Designing a minibinder against a bacterial thioesterase

Target: MEIRPGATAEVALTVTPDRTADVLGNRGVTVLATPFLVGLLEQAAGALIHPHLPPGASTVGTMVEMRHLAPTPVGMTVRARATLLETDGRRYLFAVEAWDEREKVAEGRHERFVIPSLAKFLERATQKIGAAAPPHPPPVRPGPAPREAH

Starting binder: SDKIKAEFEVKDGKLIVEIEKDGKVLRREFDVKKVEEIIVANYENGKAMVKLKMNGKWYELFINENGELEMKEI

A model of the two together, with the target as the first chain:
């Protein structure tokens, strides 16, 4: 069954010390790190789509556009919402938002694409492990033919 | 109507889930520290999904045939 624009999903996380910017190398910044908030927004979008996928399919994120509007300290819970804006059955575009217990902390957009076979997707990705190093690039060729005026 | 809508909030250390069906709102509270993950989805066709992960296991929360909230491992 296809999902339609306007469908929503919400997920939450509680901020723990291992989800702060301090852990990611921003020493002393003991609030929710932006990458984990991005992850929560993606999780909300994925949660909307996954129950409707055929066996063996999955989705992957292809774009995240987000503003992290306010800090959330350890111990608070953050709730993320994805709202489906448009889809053609392969591409899904979402509005994404998040709130902590006091205020809005994120807003943006997120795009996901269906991968019809997760097994084939993983096989292609892991083939890079055995790929030969690229050769030296060829010398830069002299300038291209003049462009036509348009 | 057969429309179901679900939502949750966190307040005072509790995660509170509400599911509305046919104008009736049913609530269930959880210790927020015991809930590892929660997913609530609402669809345009009037269906909703509520899933929680607790103690490493996934559960679905829904309104059963008797009109009561039921939690079942999935």
């Amino acid at each position: 069954m296809e999902i339609r624009p306007g469908a929503t999903a919400e997920v939450a996380l509680t901020v723990t010390p291992d989800r702060t910017a301090d852990v990611l190398g921003n020493r002393g910044v003991t609030v929710l790190a932006t990458p984990f908030l991005v992850g929560l927004l993606e999780q909300a979008a994925g949660a909307l789509i996954h129950p409707h996928l055929p066996p063996g399919a999955s989705t992957v994120g292809t774009m995240v556009e987000m503003r992290h509007l306010a800090p959330t300290p350890v111990g608070m819970t953050v709730r993320a919402r994805a709202t489906l804006l448009e889809t053609d059955g392969r591409r899904y575009l979402f509005a994404v938002e998040a709130w902590d217990e006091r205020e809005k902390v994120a807003e943006g957009r997120h795009e996901r694409f269906v991968i019809p076979s997760l097994a084939k997707f993983l096989e292609r990705a892991t083939q890079k492990i055995g790929a030969a190093a690229p050769p030296h690039p060829p010398p830069v060729r002299p300038g291209p033919a003049p462009r036509e005026a348009h | 109507s057969d429309k179901i809508k679900a939502e949750f909030e966190v307040k005072d250390g509790k995660l509170i889930v509400e599911i509305e069906k046919d104008g009736k709102v049913l609530r269930r509270e959880f210790d927020v520290k015991k809930v590892e993950e929660i997913i609530v989805a609402n669809y345009e066709n009037g269906k909703a999904m509520v899933k929680l992960k607790m103690n490493g296991k996934w559960y679905e929360l829904f309104i059963n045939e008797n009109g009561e909230l039921e939690m079942k491992e999935i």

Nothing here is measured: all structures and outcomes are computational predictions.

In the binder, Phe8 touches target Glu10, Ala12 and Arg79, Ile39 touches target Val11 and Ala47, and Val40 pairs backbones with target Glu10. Is changing phenylalanine 8 to aspartate, isoleucine 39 to proline and valine 40 to leucine likely to make the binder stickier?

Prediction: No, far less sticky, with no reliable placement. Proline may disrupt the strand, though no substitution is isolated. The starting binder remains the parent sequence.

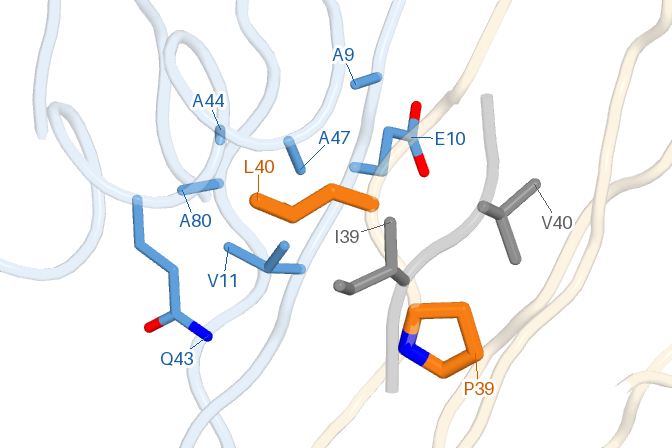
Valine 40 to leucine and isoleucine 39 to proline, overlaid on the earlier pose near target Glu10, Val11 and Ala47 (old side chains gray, new orange, target blue). The close-ups each come from a single predicted structure, whose polar contacts are dashed; the discussion ignores those that don't recur across predictions.

Binder Ile38 only grazes target Glu10, Val11 and Ala12. Does isoleucine 38 to valine hold the target more firmly?

Prediction: No, about as firmly. Valine rests against target Ala12, and both side chains suit a strand. The parent sequence stays.

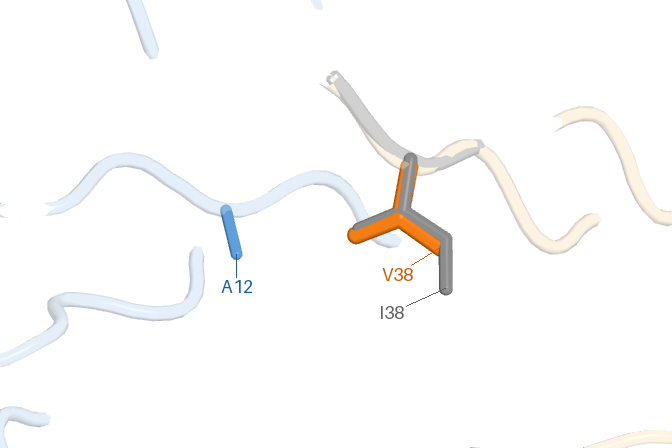
Isoleucine 38 to valine beside target Ala12.

Binder Phe8 lies across target Glu10, Ala12 and Arg79. After phenylalanine 8 to valine, is binding up, down or flat?

Prediction: Down, with an uncertain pose. Valine probably cannot cover what the ring covers, and is dropped.

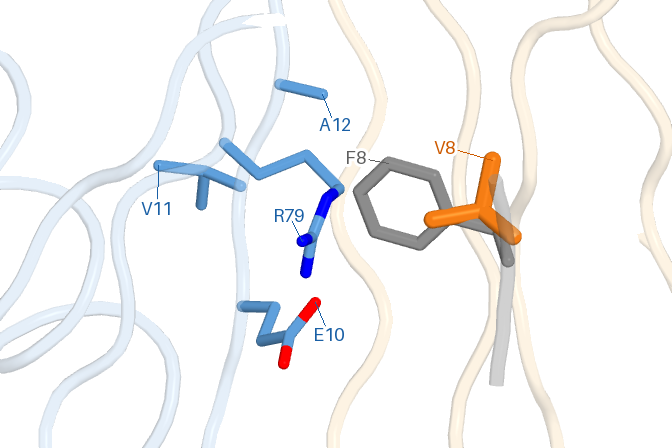
Phenylalanine 8 to valine near target Glu10, Ala12 and Arg79.

Binder Tyr43 touches target Ile3, Leu48 and His52, hydrogen bonding to the Leu48 backbone. How does binding shift, if at all, with tyrosine 43 to tryptophan?

Prediction: Sharply upward. Tryptophan keeps those interactions and adds target Pro51, its larger ring probably filling this mostly nonpolar patch better. Binder Ile38 also pairs backbones with target Ala12, while binder Ile39 leaves target Ala47. This becomes the parent sequence.

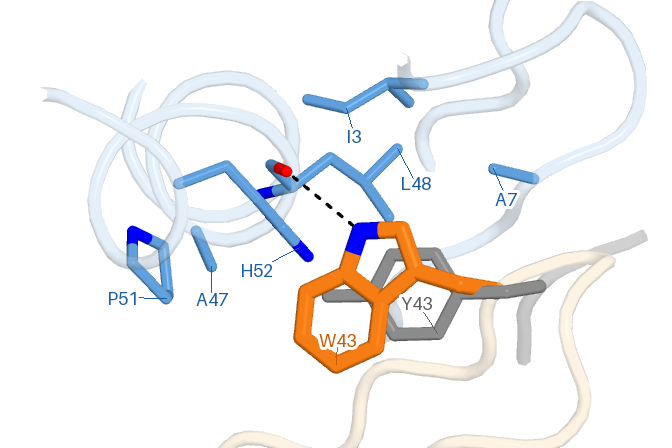
Tyrosine 43 to tryptophan among target Ile3, Leu48, Pro51 and His52.

Binder Glu36 skims target Ala12, Leu13 and Arg19, Glu37 touches target Val11 and hydrogen bonds to target Gln43, and Ile38 pairs with target Ala12. Would glutamate 36 to lysine, glutamate 37 to tyrosine and isoleucine 38 to phenylalanine make the binder stickier?

Prediction: No, far less sticky, without a dependable pose. Two new rings may crowd the paired strands. All three are discarded.

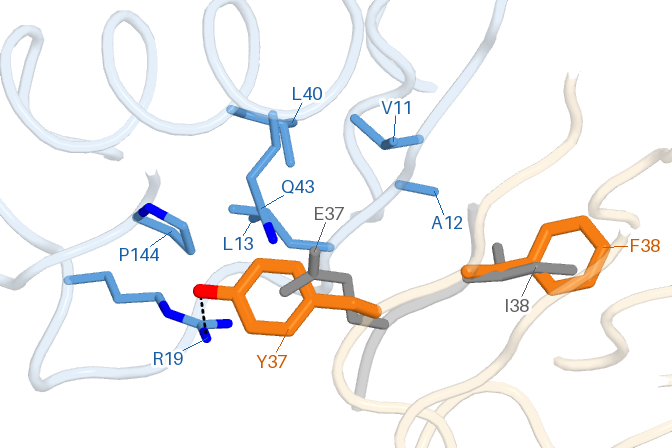
Glutamate 37 to tyrosine and isoleucine 38 to phenylalanine near target Val11, Ala12 and Gln43.

With those binder glutamates in place and Trp43 against target Ile3, Leu48, Pro51 and His52, do glutamate 36 to tyrosine, glutamate 37 to arginine and tryptophan 43 to tyrosine give a firmer hold?

Prediction: No, a much looser one. Tyr36 hydrogen bonds to target Arg19, but Arg37 brings a like charge near that arginine, and Tyr43 loses target Ile3 and Pro51. Undoing the tryptophan gain probably contributes. The parent sequence stands.

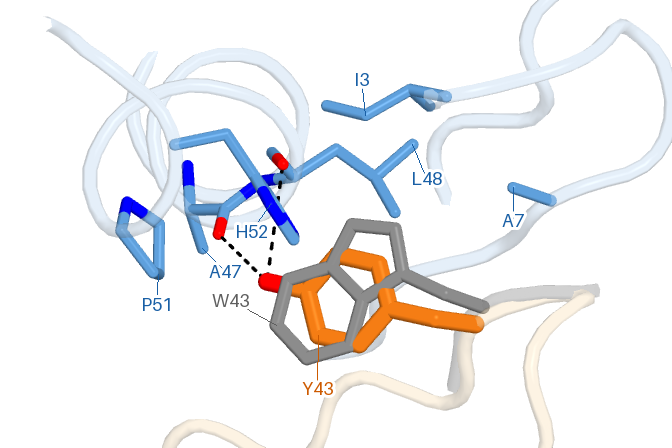
Tryptophan 43 to tyrosine near target Leu48, Pro51 and His52.

Binder Ile38 meets target Ala12 through backbone and side chain. Up, down or flat after isoleucine 38 to phenylalanine alone?

Prediction: Far down, with no trustworthy placement, so isoleucine stays. The ring seems too bulky here, which could also explain the earlier loss involving Phe38.

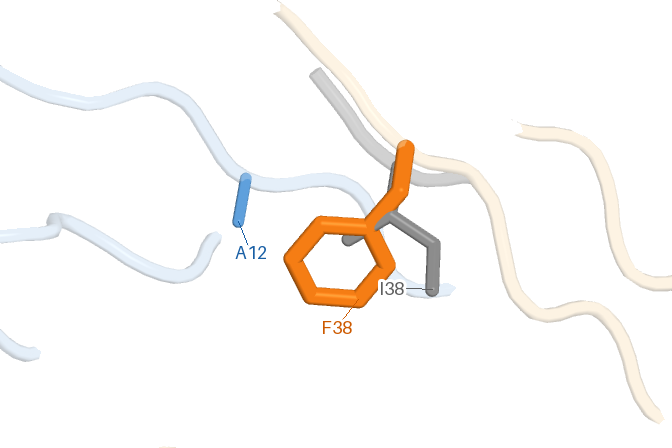
Isoleucine 38 to phenylalanine beside target Ala12.

Binder Glu44 touches target Gly6, Met49 brushes target Ala47 and Pro51, and Glu36 remains peripheral. How does binding shift with glutamate 36 to asparagine, glutamate 44 to arginine and methionine 49 to tyrosine?

Prediction: Downward, so none is kept. Asn36 stays marginal, Arg44 still touches target Gly6, and Tyr49 meets target Pro51 and hydrogen bonds to the target's Ala47 backbone. Binder Lys47 leaves target Met1, but the contacts offer no clear explanation.

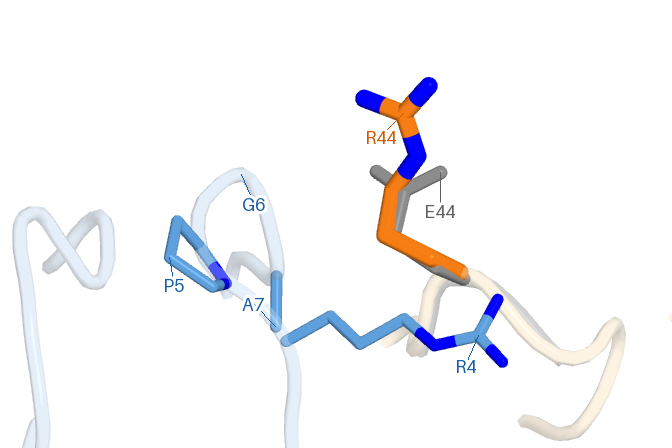
Glutamate 44 to arginine near target Arg4 and Gly6.

Binder Asn45, in a loop, hardly reaches target Met1. Is asparagine 45 to glutamate likely to make the binder stickier?

Prediction: Yes, stickier, and it is carried forward. Glutamate only brushes target Glu2 and His52, and binder Lys47 again leaves target Met1, so contacts do not explain the gain.

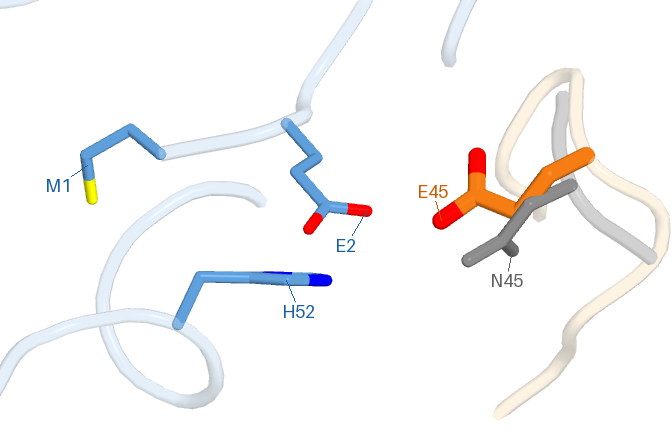
Asparagine 45 to glutamate near target Met1, Glu2 and His52.

Binder Ile39 now sits against target Val11 and Gln43. Does isoleucine 39 to tyrosine hold the target more firmly?

Prediction: No, far less firmly, and the pose becomes unreliable. The space between the target's strand and helix probably cannot take a ring. Isoleucine stays.

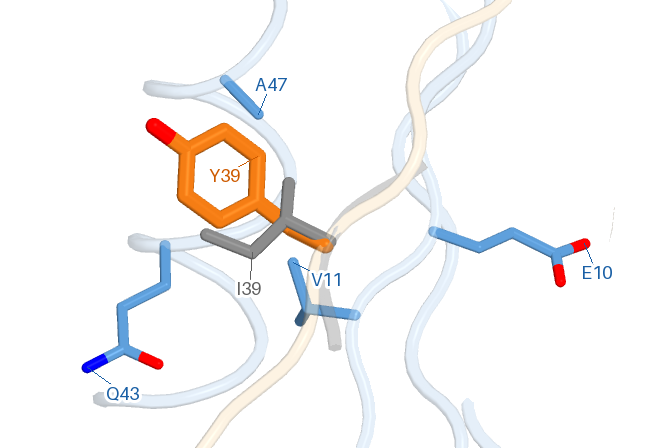
Isoleucine 39 to tyrosine near target Val11, Gln43 and Ala47.

Binder Val10 grazes target Thr77, Ile38 pairs with target Ala12, and Glu44 touches target Arg4 and Gly6. Up, down or flat after valine 10 to isoleucine, isoleucine 38 to valine and glutamate 44 to proline?

Prediction: Up, and all three join the parent sequence. Ile10 reaches target Thr77, Val38 preserves the pairing, and Pro44 lies against target Gly6 and Ala7, perhaps stiffening the binder's loop. Val38 was neutral earlier, hinting that the others matter more.

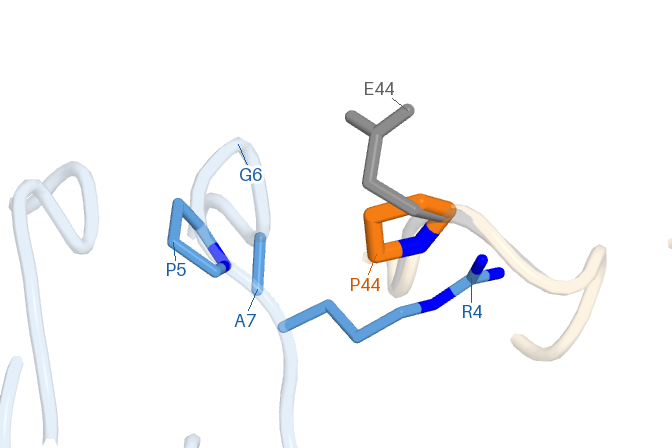
Glutamate 44 to proline near target Gly6 and Ala7.

Binder Glu37 touches target Val11 and hydrogen bonds to target Gln43. How does binding shift with glutamate 37 to methionine?

Prediction: It hardly shifts, and glutamate stays. Methionine contacts target Val11, Leu40 and Gln43, perhaps offsetting the lost hydrogen bond, while binder Ile39 leaves target Gln43.

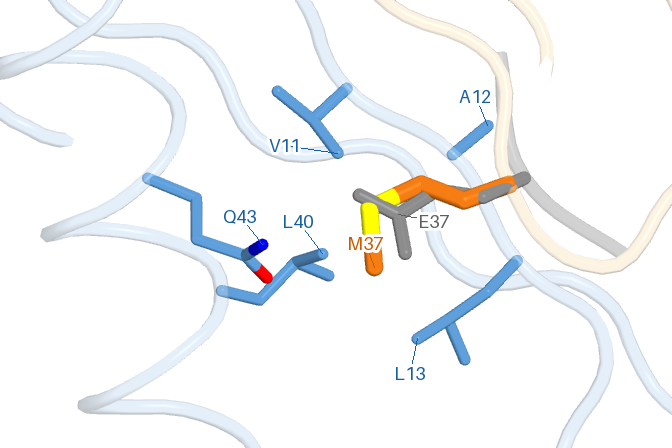
Glutamate 37 to methionine near target Val11, Leu40 and Gln43.

Binder Phe8 covers target Glu10, Ala12 and Arg79, Ile10 touches target Thr77, and Asn42 pairs backbones with target Thr8. Would phenylalanine 8 to tyrosine, isoleucine 10 to valine and asparagine 42 to leucine make the binder stickier?

Prediction: No, about the same. Tyr8 keeps the ring contacts and hydrogen bonds to target Glu10, though the backbone bond to target Arg79 goes. Val10 recedes from target Thr77, and Leu42 keeps the pairing. Gains and losses may cancel; none is kept.

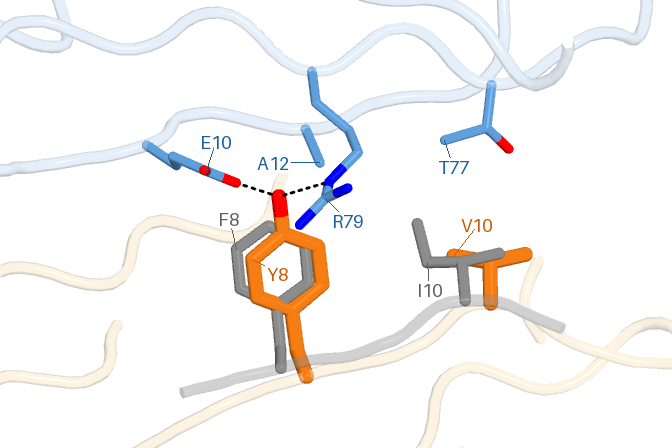
Phenylalanine 8 to tyrosine and isoleucine 10 to valine near target Glu10, Thr77 and Arg79.

Binder Ile39 touches target Val11 and Gln43, Trp43 meets target Ala7, Leu48, Pro51 and His52, and Trp58 skims target Gln43. Do isoleucine 39 to valine, tryptophan 43 to valine and tryptophan 58 to lysine give a firmer hold?

Prediction: No, a much weaker one, and they are discarded. Val39 touches only target Ala47, Val43 only target Ala7, and Lys58 nothing steadily. Losing the ring at 43 is a likely cause, though not isolated.

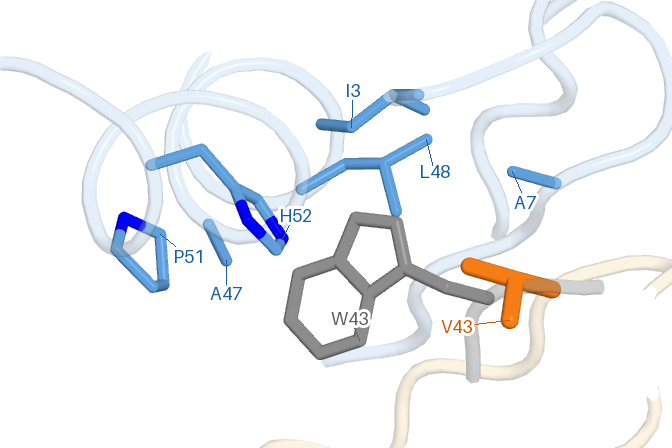
Tryptophan 43 to valine near target Ala7, Leu48, Pro51 and His52.

Binder Asn42 pairs backbones with target Thr8. Up, down or flat after asparagine 42 to leucine alone?

Prediction: Down, so asparagine stays. The pairing survives, leaving the loss unexplained. Its companion substitutions may have compensated in the earlier step.

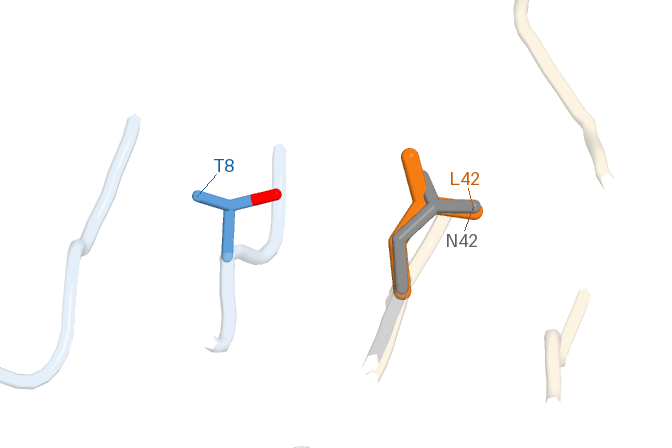
Asparagine 42 to leucine beside target Thr8.

Binder Glu36 skims target Ala12 and Leu13, Ile39 touches target Val11 and Gln43, and Pro44 meets target Gly6 and Ala7. How does binding shift with glutamate 36 to isoleucine, isoleucine 39 to glutamate and proline 44 to alanine?

Prediction: Steeply downward, with no credible pose. Burying a charge beside target Val11 may be costly, though the other substitutions could contribute. The parent sequence stands.

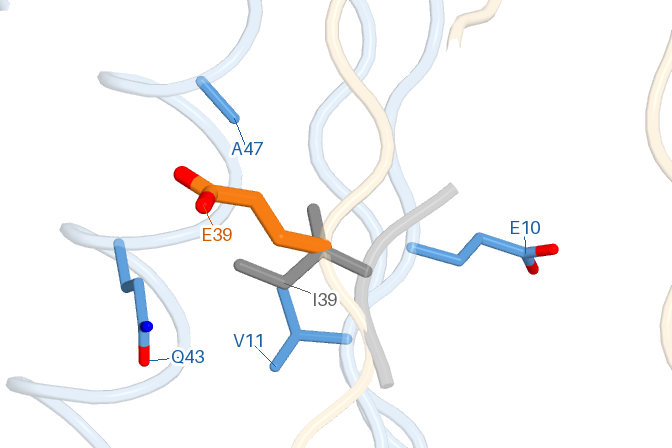
Isoleucine 39 to glutamate, overlaid on the earlier pose near target Val11, Gln43 and Ala47.

Binder Val32 grazes target Thr14, while Glu37 and Ile39 both contact target Val11 and Gln43. Are valine 32 to tyrosine, glutamate 37 to methionine and isoleucine 39 to leucine likely to make the binder stickier?

Prediction: Yes, stickier, and all are kept. Tyr32 hydrogen bonds to target Thr14 and Thr77, Met37 touches target Gln43, and Leu39 spans target Val11 and Ala47; binder Ile10 leaves target Thr77. Met37 alone was neutral, suggesting that Tyr32, Leu39 or the combination helps.

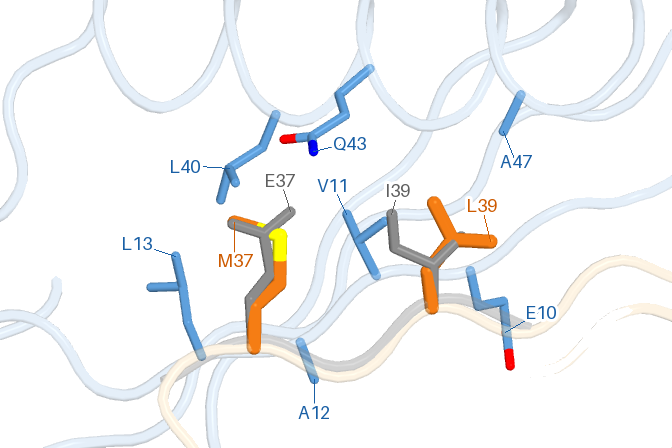
Glutamate 37 to methionine and isoleucine 39 to leucine near target Val11, Gln43 and Ala47.

This is the best design, predicted to bind far better than the starting binder: SDKIKAEFEIKDGKLIVEIEKDGKVLRREFDYKKVEMVLVANWPEGKAMVKLKMNGKWYELFINENGELEMKEI

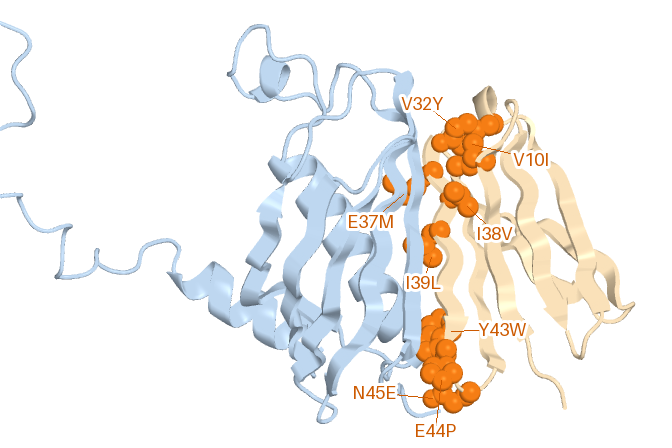
The final complex, target pale blue and binder pale orange, with changed side chains as orange spheres.

What does this target want? The predictions favor a binder strand whose positions 38, 40 and 42 pair backbones with target Ala12, Glu10 and Thr8, anchored by tryptophan at 43 against target Leu48, Pro51 and His52. In the binder, they favor an aromatic ring at 8, valine or isoleucine at 38, leucine or isoleucine at 39, asparagine at 42 and glutamate at 45. Position 37 accepts glutamate or methionine, while Tyr32 and Pro44 have support only in combinations.

They disfavor rings at 38 or 39 and smaller side chains at 8 or 43. On less direct evidence, they also argue against proline or glutamate at 39, and a positive charge near target Arg19.